Interface mutations in an antibody Fv modelled against a DUF386 protein

A lysine on a β-strand, next to a glycine that leaves the neighbouring surface open, is the landmark of the site considered here. The target is a DUF386 domain-containing protein from Gammaproteobacteria, and the binder is an antibody Fv. All structures and binding effects described here are computed, and none is measured.

Target sequence: MLYANINHLGAQVPYIHASFQQWIKEAVQIASAAEPGKYQLAQQDVFVVVAEATTEPQQQRQAEIHKNYIDVQILLSGKERLGYGLYPPTEYAELDALENDVVLFDSVSDEQFIDLNAGDFVIFYPNEPHRPLCASDEICAVKKAIVKIPRALCK

Starting design: VH: EVQLVESGGGLIQPGGSLRLSCSASEFDIDDYYMTWVRQAPGKGLEWVSIILSGGRTYYADSVKGRFSISRDDSRNTLYLQMNSLRAEDTAVYYCARGPIDDSSLSYPGPLDIWGQGTMVTVSS VL: QSALTQPPSASGSPGQSVTISCTGTRSDVEEGRPVSWYQQHPGKAPKLIISEISIRPSGVPARFSGSKSGNRASLTVSGLQTEDEADYYCSSRGNGPYTLVFGTGTKVTVL

Here is the predicted structure of the unmutated complex.
Amino acid sequence: MLYANINHLGAQVPYIHASFQQWIKEAVQIASAAEPGKYQLAQQDVFVVVAEATTEPQQQRQAEIHKNYIDVQILLSGKERLGYGLYPPTEYAELDALENDVVLFDSVSDEQFIDLNAGDFVIFYPNEPHRPLCASDEICAVKKAIVKIPRALCK
Amino acid sequence: EVQLVESGGGLIQPGGSLRLSCSASEFDIDDYYMTWVRQAPGKGLEWVSIILSGGRTYYADSVKGRFSISRDDSRNTLYLQMNSLRAEDTAVYYCARGPIDDSSLSYPGPLDIWGQGTMVTVSS
Amino acid sequence: QSALTQPPSASGSPGQSVTISCTGTRSDVEEGRPVSWYQQHPGKAPKLIISEISIRPSGVPARFSGSKSGNRASLTVSGLQTEDEADYYCSSRGNGPYTLVFGTGTKVTVL
């Protein structure tokens, strides 16, 4: 899990996989002018989901994990709180695969929360629990870009 | 024009089967939550079923075990297979498009595009 | 098993305002769930008019506005016009992921 801001990529995250900076920049360029939708990046199998949504109280939100994809959760406008943890639920931790590469659940061990402002992003690696679209103070409309990166491209 | 068109409705006897089709134009159904909603004559809207881009499906309790939602991405067409039909299944059936299918967006509404509906009458 | 309750009817004269409530009948249909609103003219398909709580889709007149307070969502039609005579449904997330529930519906009559 890595928390950063799109305006400081080169200074803040010089040691992440080199392609992440390029993919994040490309995704933000696409999303800045796009309607909600799913858009292919130049790299085959990397895509961005551009979404408009409303945050909810965190008790109304479920957490999730992926096995084969890395999620880059980029907040473009509004305010969003993200829940996160280090360990998936035990029943999912040893699975090799998930149907549709996702499982939803309510409880995250030792869950922590981070409040995003526009331009902030978080990278969630496979098996890392995350609870998106939580309200920080009040329910808020947001625009997000979610970059989906196959883990196979990063090894 | 972004559009959904249903077909396959008709008159059927109780216990019969029917397959509804919904053709989509100018968007790919595999990118969105796709939903069936029905409306009995003079009644309100009732959610029936949803299919996700990865093929996972969910059903209202009233149709679970009898109805099956599916799609053919190559034909850009959504289907509803209805088995063991009952009089209470008599309704106009709408297909509808929900938001972009992403796991973080687990609310399948709002439904921004609707077809004009196809009528299913279950009567002896 | 959530249900959304709406008044069965509402009416107003042209130019007036009409407000329709949408209320959960159980505590588990709560504050913070997204609420959408649909308009349906007789013999026609429903049309989305409020996408989430107060957001209007492109092309929906500004006289349609949505709000929410506690477990109650409201749709207000200000400056009522004869074409606003229709059935109106609220909708929200149901009790599971990927499920929907619709309100009981409200028939708006323009006098």

Numbering is sequential along each chain and follows no antibody scheme. Binder residues carry the prefix H: (heavy chain) or L: (light chain), and residues without a prefix belong to the target.

In the starting model the lysine, K38, forms a salt bridge with H:D31. CDR-H3 reaches from G37 and V49 across A51 to R61, E64 and K148, while the light chain meets T54, E56 and Q60. Each variant is made from, and compared with, the working design, meaning the best design up to that point.

(1) Following H:R56->Q and L:P97->S, the complex shows essentially unchanged predicted binding. In CDR-H2, the arginine only grazes V102, whereas the glutamine hydrogen-bonds to N100. In CDR-L3, the serine turns a marginal contact with Q62 into a hydrogen bond. These bonds may do little more than replace bonds to water. Neither mutation is kept.

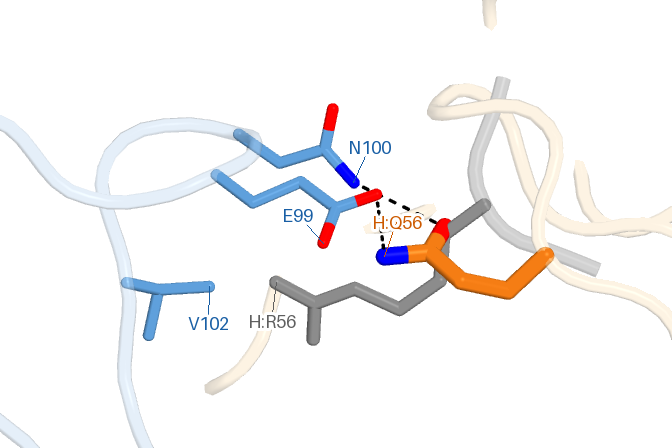
H:R56->Q with the old side chain in gray, the new one in orange, and target residues E99, N100 and V102 in blue. Each close-up shows one of several predicted models, with close polar atoms joined by dashes; the text counts only contacts that most of the models share.

(2) Combining H:D31->E with L:I53->V likely disfavors complex formation, and strongly so. Beforehand, the CDR-H1 aspartate pairs with K38, and the CDR-L2 isoleucine brushes T54 and I139. The variant cannot be placed reliably on the target, so its contacts are unknown. A longer acid may fit K38 poorly, but the effects of these two conservative mutations cannot be separated. Both are dropped.

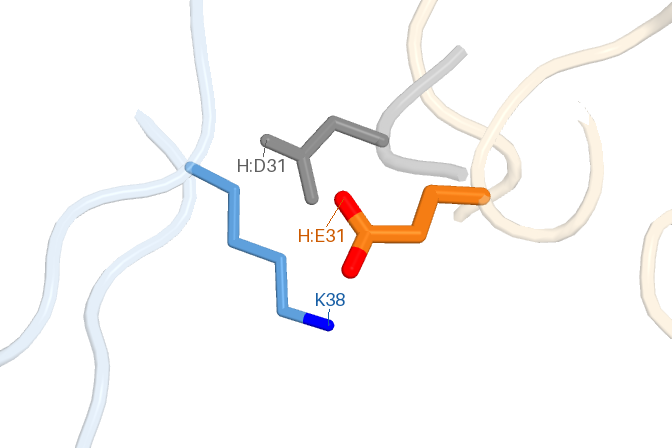
H:D31->E beside target residue K38.

(3) Under the variant carrying L:R33->E and L:P34->Y, interaction with the target is expected to be heavily disfavored. In the working design these CDR-L1 residues hydrogen-bond to Q60 and rest against E56, respectively. No dependable binding geometry emerges for the variant. Repulsion between the new glutamate and E56 is one possible cause, and reshaping of the loop when a bulky tyrosine replaces proline is another. The pair is discarded.

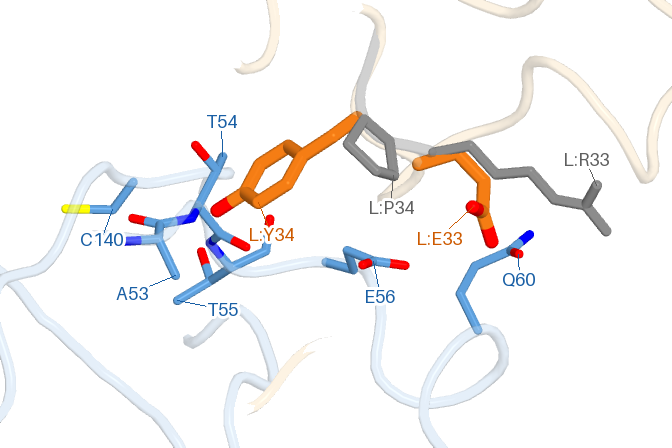
L:P34->Y and L:R33->E, laid onto the earlier design's pose, with target residues including T54, E56 and Q60.

(4) With H:I100->V, the binder likely ranks above the working design. This CDR-H3 isoleucine lies against G37 and V49. Valine keeps those contacts and also meets K38, while the neighbouring H:D101 gains a backbone hydrogen bond to that lysine. Removing one carbon while preserving a branched, nonpolar side chain plausibly lets the loop settle closer to the strand. The mutation is carried forward.

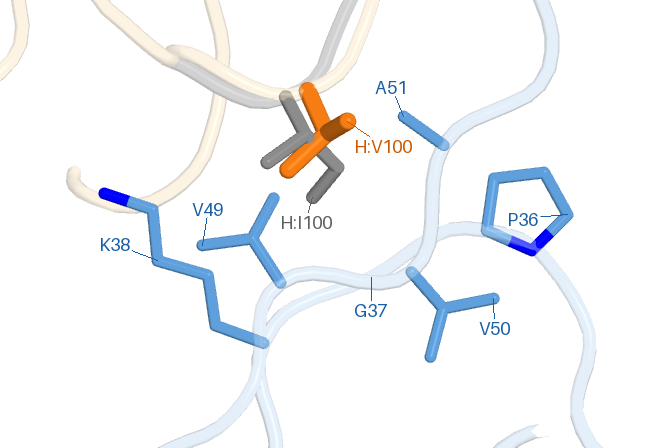
H:I100->V among target residues including G37, K38 and V49.

(5) L:R33->N is worth a look, because it is predicted to impair binding severely. In the current working design, the arginine only skims E56 and Q60, yet the asparagine variant has no trustworthy placement on the target. Such faint contacts do not explain so large a loss. The mutation is not kept.

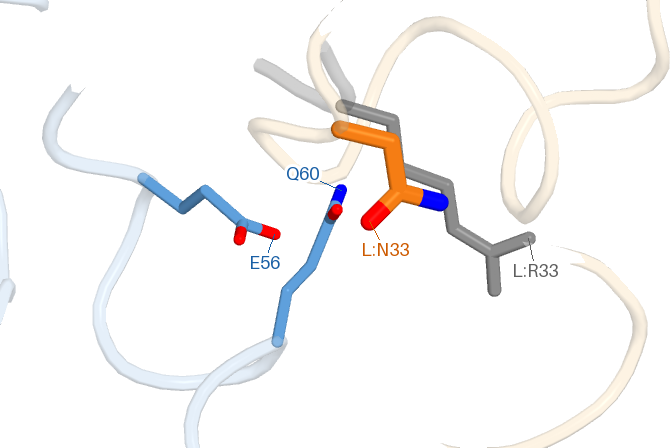
L:R33->N, superposed on the earlier design's pose, near target residues E56 and Q60.

(6) Following L:E52->V, the complex shows improved predicted binding. The CDR-L2 glutamate lies against T54 and hydrogen-bonds to its side chain and backbone. Valine gives up these bonds and sits against the target's E52 and A53. Elsewhere, H:D31 regains its salt bridge to K38, absent from the preceding model, and H:Y32 contacts G37 and hydrogen-bonds to the K38 backbone. The bonds from H:D101 to K38 and from L:R93 to the Q60 backbone disappear, as does the contact of L:P34 with E56. A reasonable inference is that a small nonpolar residue suits this strand better than an acid, which must shed water and sit near the target's own glutamate. The mutation joins the working design.

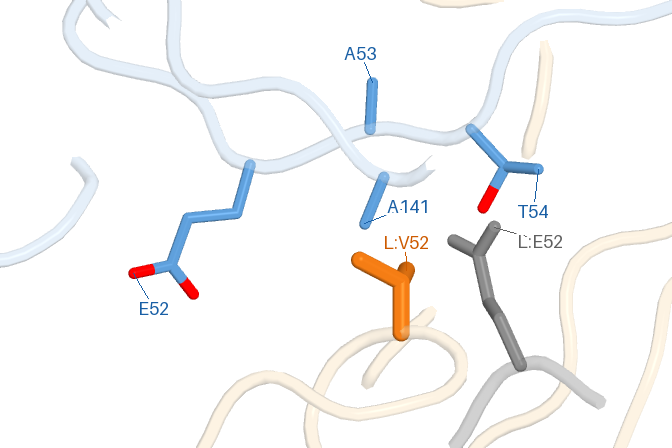
L:E52->V with target residues E52, A53, T54 and A141.

(7) H:G54->L likely disfavors complex formation by a wide margin. The CDR-H2 glycine scarcely reaches N100, and leucine makes fuller contact with it. However, CDR-H3 loses the salt bridge from H:D102 to K148, along with the contacts of H:S104 with P132 and H:L105 with A51. Added bulk at the edge, or the loss of glycine's backbone freedom, may unseat the central loop. Glycine is retained.

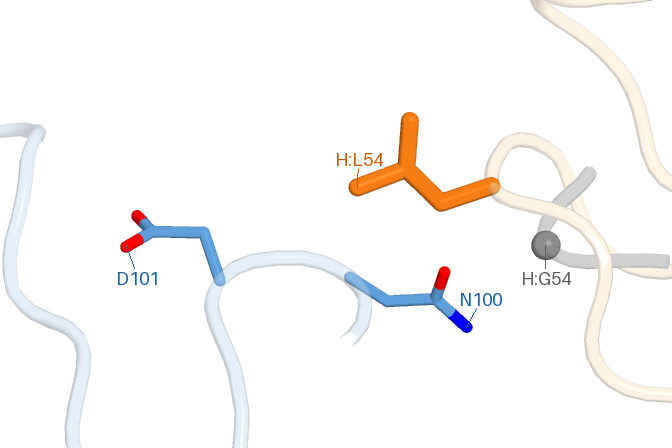
H:G54->L next to target residues N100 and D101.

(8) Under the L:I53->L variant, interaction with the target is expected to be largely unaffected. Both isomers lie against T54 from CDR-L2, and leucine also reaches A141. The added contact brings no clear benefit, which suggests that either shape serves here. Isoleucine stays.

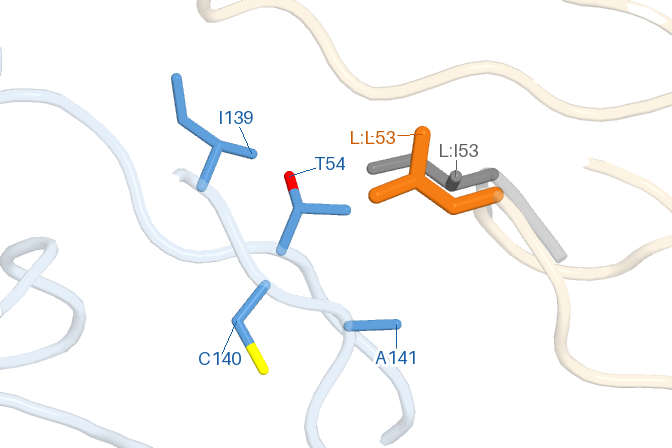
L:I53->L with target residues T54, I139, C140 and A141.

(9) With L:S58->V, the binder likely ranks alongside the working design. At this end of CDR-L2, serine makes a backbone hydrogen bond to E35 in a target loop, and valine replaces it with a packing contact on the same residue. The exchange appears roughly even, and it is not adopted.

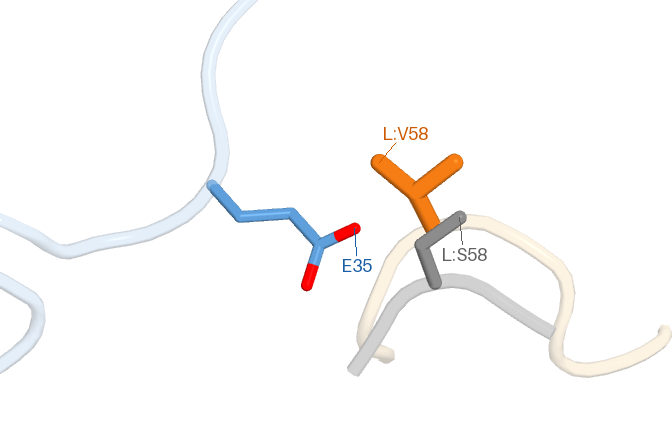
L:S58->V beside target residue E35.

(10) The pairing of H:S104->E with L:Y98->D is worth a look, because it hardly moves predicted binding. The CDR-H3 glutamate preserves serine's backbone bond to R61 and its contact with P132. It adds a hydrogen bond to Q73, a salt bridge with K144 and packing against L133 and I146, but also approaches the acids E64 and E80. In CDR-L3, tyrosine's slight touch on L104 gives way to an aspartate with no persistent contact. Repulsion may cancel the glutamate's gains, although the light-chain mutation could also contribute. Neither is kept.

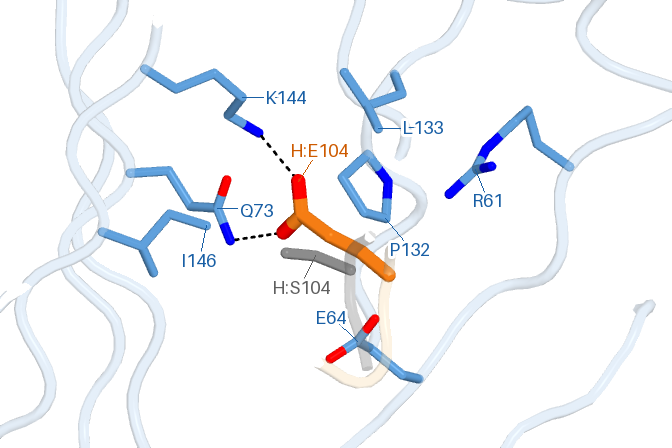
H:S104->E among target residues including R61, E64, Q73, P132 and K144.

(11) Following H:L105->E, the complex shows greatly impaired predicted binding. The CDR-H3 leucine covers A51, and with glutamate in its place the binder finds no convincing position on the target. The probable reason is that a charged group is costly to bury against alanine, whose methyl group offers it no partner. Leucine is retained.

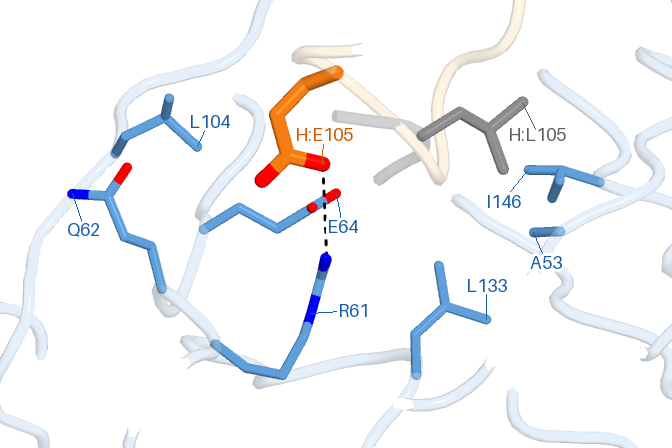
H:L105->E with target residues including A53, R61, E64, L133 and I146.

(12) L:P34->I likely disfavors complex formation. In the working design this CDR-L1 proline now rests on T54, whereas isoleucine makes no lasting contact with the target. The ring may both supply the contact and hold the loop in shape, a reading also consistent with the loss in variant 3. Proline stays.

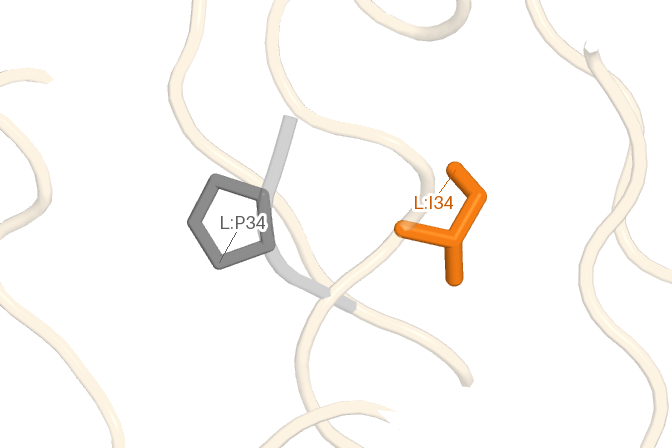
L:P34->I, with the old binder laid onto the new pose and no target residue close enough to be drawn.

(13) Under the variant carrying H:Y32->N and L:I55->S, interaction with the target is expected to be disfavored. The CDR-H1 tyrosine lies over G37 and hydrogen-bonds to the K38 backbone, while the CDR-L2 isoleucine contacts E52 and A141. Neither smaller, polar replacement stays in touch with the target. L:S51 also loses its hydrogen bond to E52, and L:V52 leaves E52 and A53. New contacts of L:P34 with E56 and L:Y98 with L104 apparently fail to compensate. The loss cannot be assigned to either mutation alone, and both are dropped.

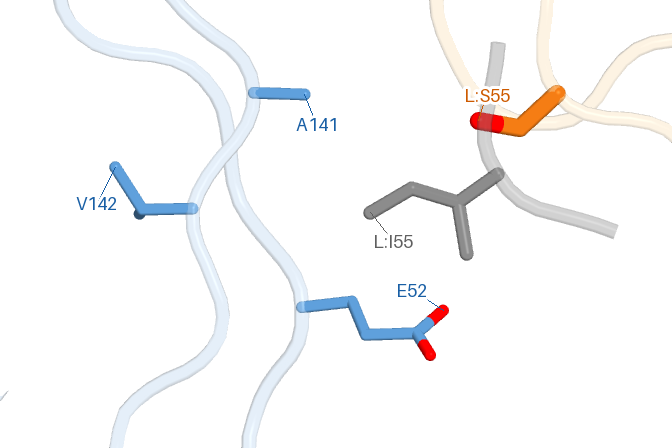
L:I55->S near target residues E52, A141 and V142.

(14) With L:R33->L and L:L100->V, the binder likely ranks above the working design. By now the CDR-L1 arginine has no stable target contact, and leucine only grazes T54. In CDR-L3, neither L:L100 nor its replacement engages the target steadily. The clearest change is a new hydrogen bond from L:E31 to Q60, so the benefit may come indirectly, through loop positioning. Removal of the arginine's charge is not a sufficient explanation, since asparagine fares badly in variant 5, albeit in an earlier background. Neither mutation is tested alone, and both are carried forward.

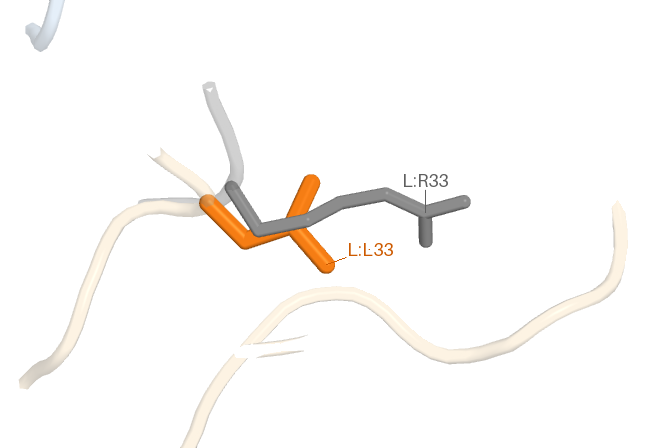
L:R33->L, with no target residue near enough to be drawn.

(15) H:S103->L is worth a look, because it is predicted to impair binding. The CDR-H3 serine hydrogen-bonds to E64 and touches V102. Leucine instead lies against A51, L133 and I146, with a backbone bond to R61. Its neighbours rearrange: H:L105 loses A51, H:V100 loses K38, and H:S104 moves from P132 to L104. H:D102 gains a contact with V49, and L:S58 a hydrogen bond to E35. The new leucine seems to compete for a surface that H:L105 already occupies, while sacrificing the bond to E64. Serine is retained.

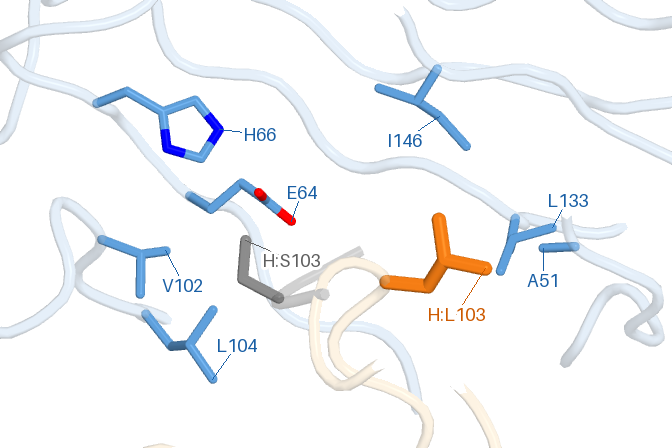
H:S103->L among target residues including A51, E64, V102, L133 and I146.

(16) Following L:S58->N, the complex shows about the same predicted binding. Asparagine keeps serine's backbone bond and packing with E35 and adds a side-chain hydrogen bond to it. Together with variant 9, this suggests a tolerant position where an extra polar contact earns little. The mutation is not adopted.

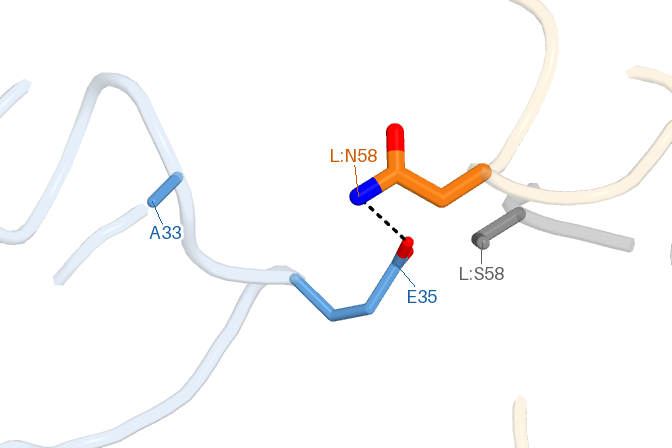
L:S58->N with target residues A33 and E35.

The best design overall is variant 14, which carries H:I100->V, L:R33->L, L:E52->V and L:L100->V. It is predicted to bind far better than the starting design, and its interface is modelled with confidence.

Final design: VH: EVQLVESGGGLIQPGGSLRLSCSASEFDIDDYYMTWVRQAPGKGLEWVSIILSGGRTYYADSVKGRFSISRDDSRNTLYLQMNSLRAEDTAVYYCARGPVDDSSLSYPGPLDIWGQGTMVTVSS VL: QSALTQPPSASGSPGQSVTISCTGTRSDVEEGLPVSWYQQHPGKAPKLIISVISIRPSGVPARFSGSKSGNRASLTVSGLQTEDEADYYCSSRGNGPYTVVFGTGTKVTVL

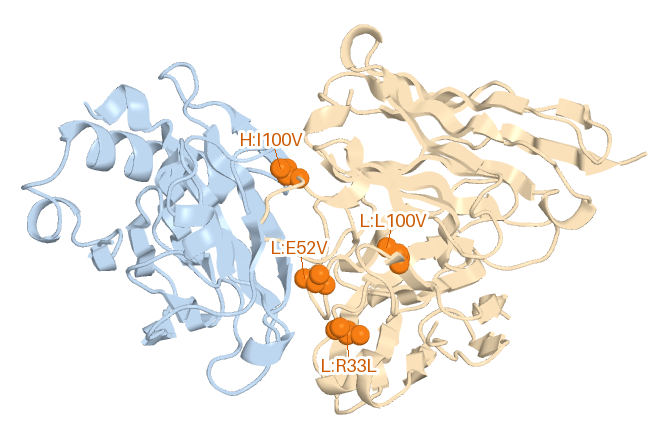
The whole final complex, with the target in pale blue, the binder in pale orange, and side chains that differ from the start as orange spheres.

The predictions favor a binder whose CDR-H3 lies closely along the target's strands. This calls for a compact nonpolar residue at H:100 against G37, K38 and V49, a small hydrogen-bonding residue at H:103 for E64, and a hydrophobic residue at H:105 over A51. In the final model, H:Y32 covers G37, and salt bridges join H:D31 to K38, H:D102 to K148 and L:R93 to E56, although none of these residues is varied alone. On the light chain, the favored design presents nonpolar side chains at L:52, L:53 and L:55 to the strand from E52 to T54 and to A141. It also keeps proline at L:34 and pairs leucine at L:33 with valine at L:100. Position L:58 tolerates both alternatives tried.

The predictions argue against an acid at H:105 or L:52, leucine's bulk at H:54 or H:103, asparagine at L:33, and small polar residues at H:32 and L:55 together. Above all, they favor keeping CDR-H3 seated over adding contacts that displace it.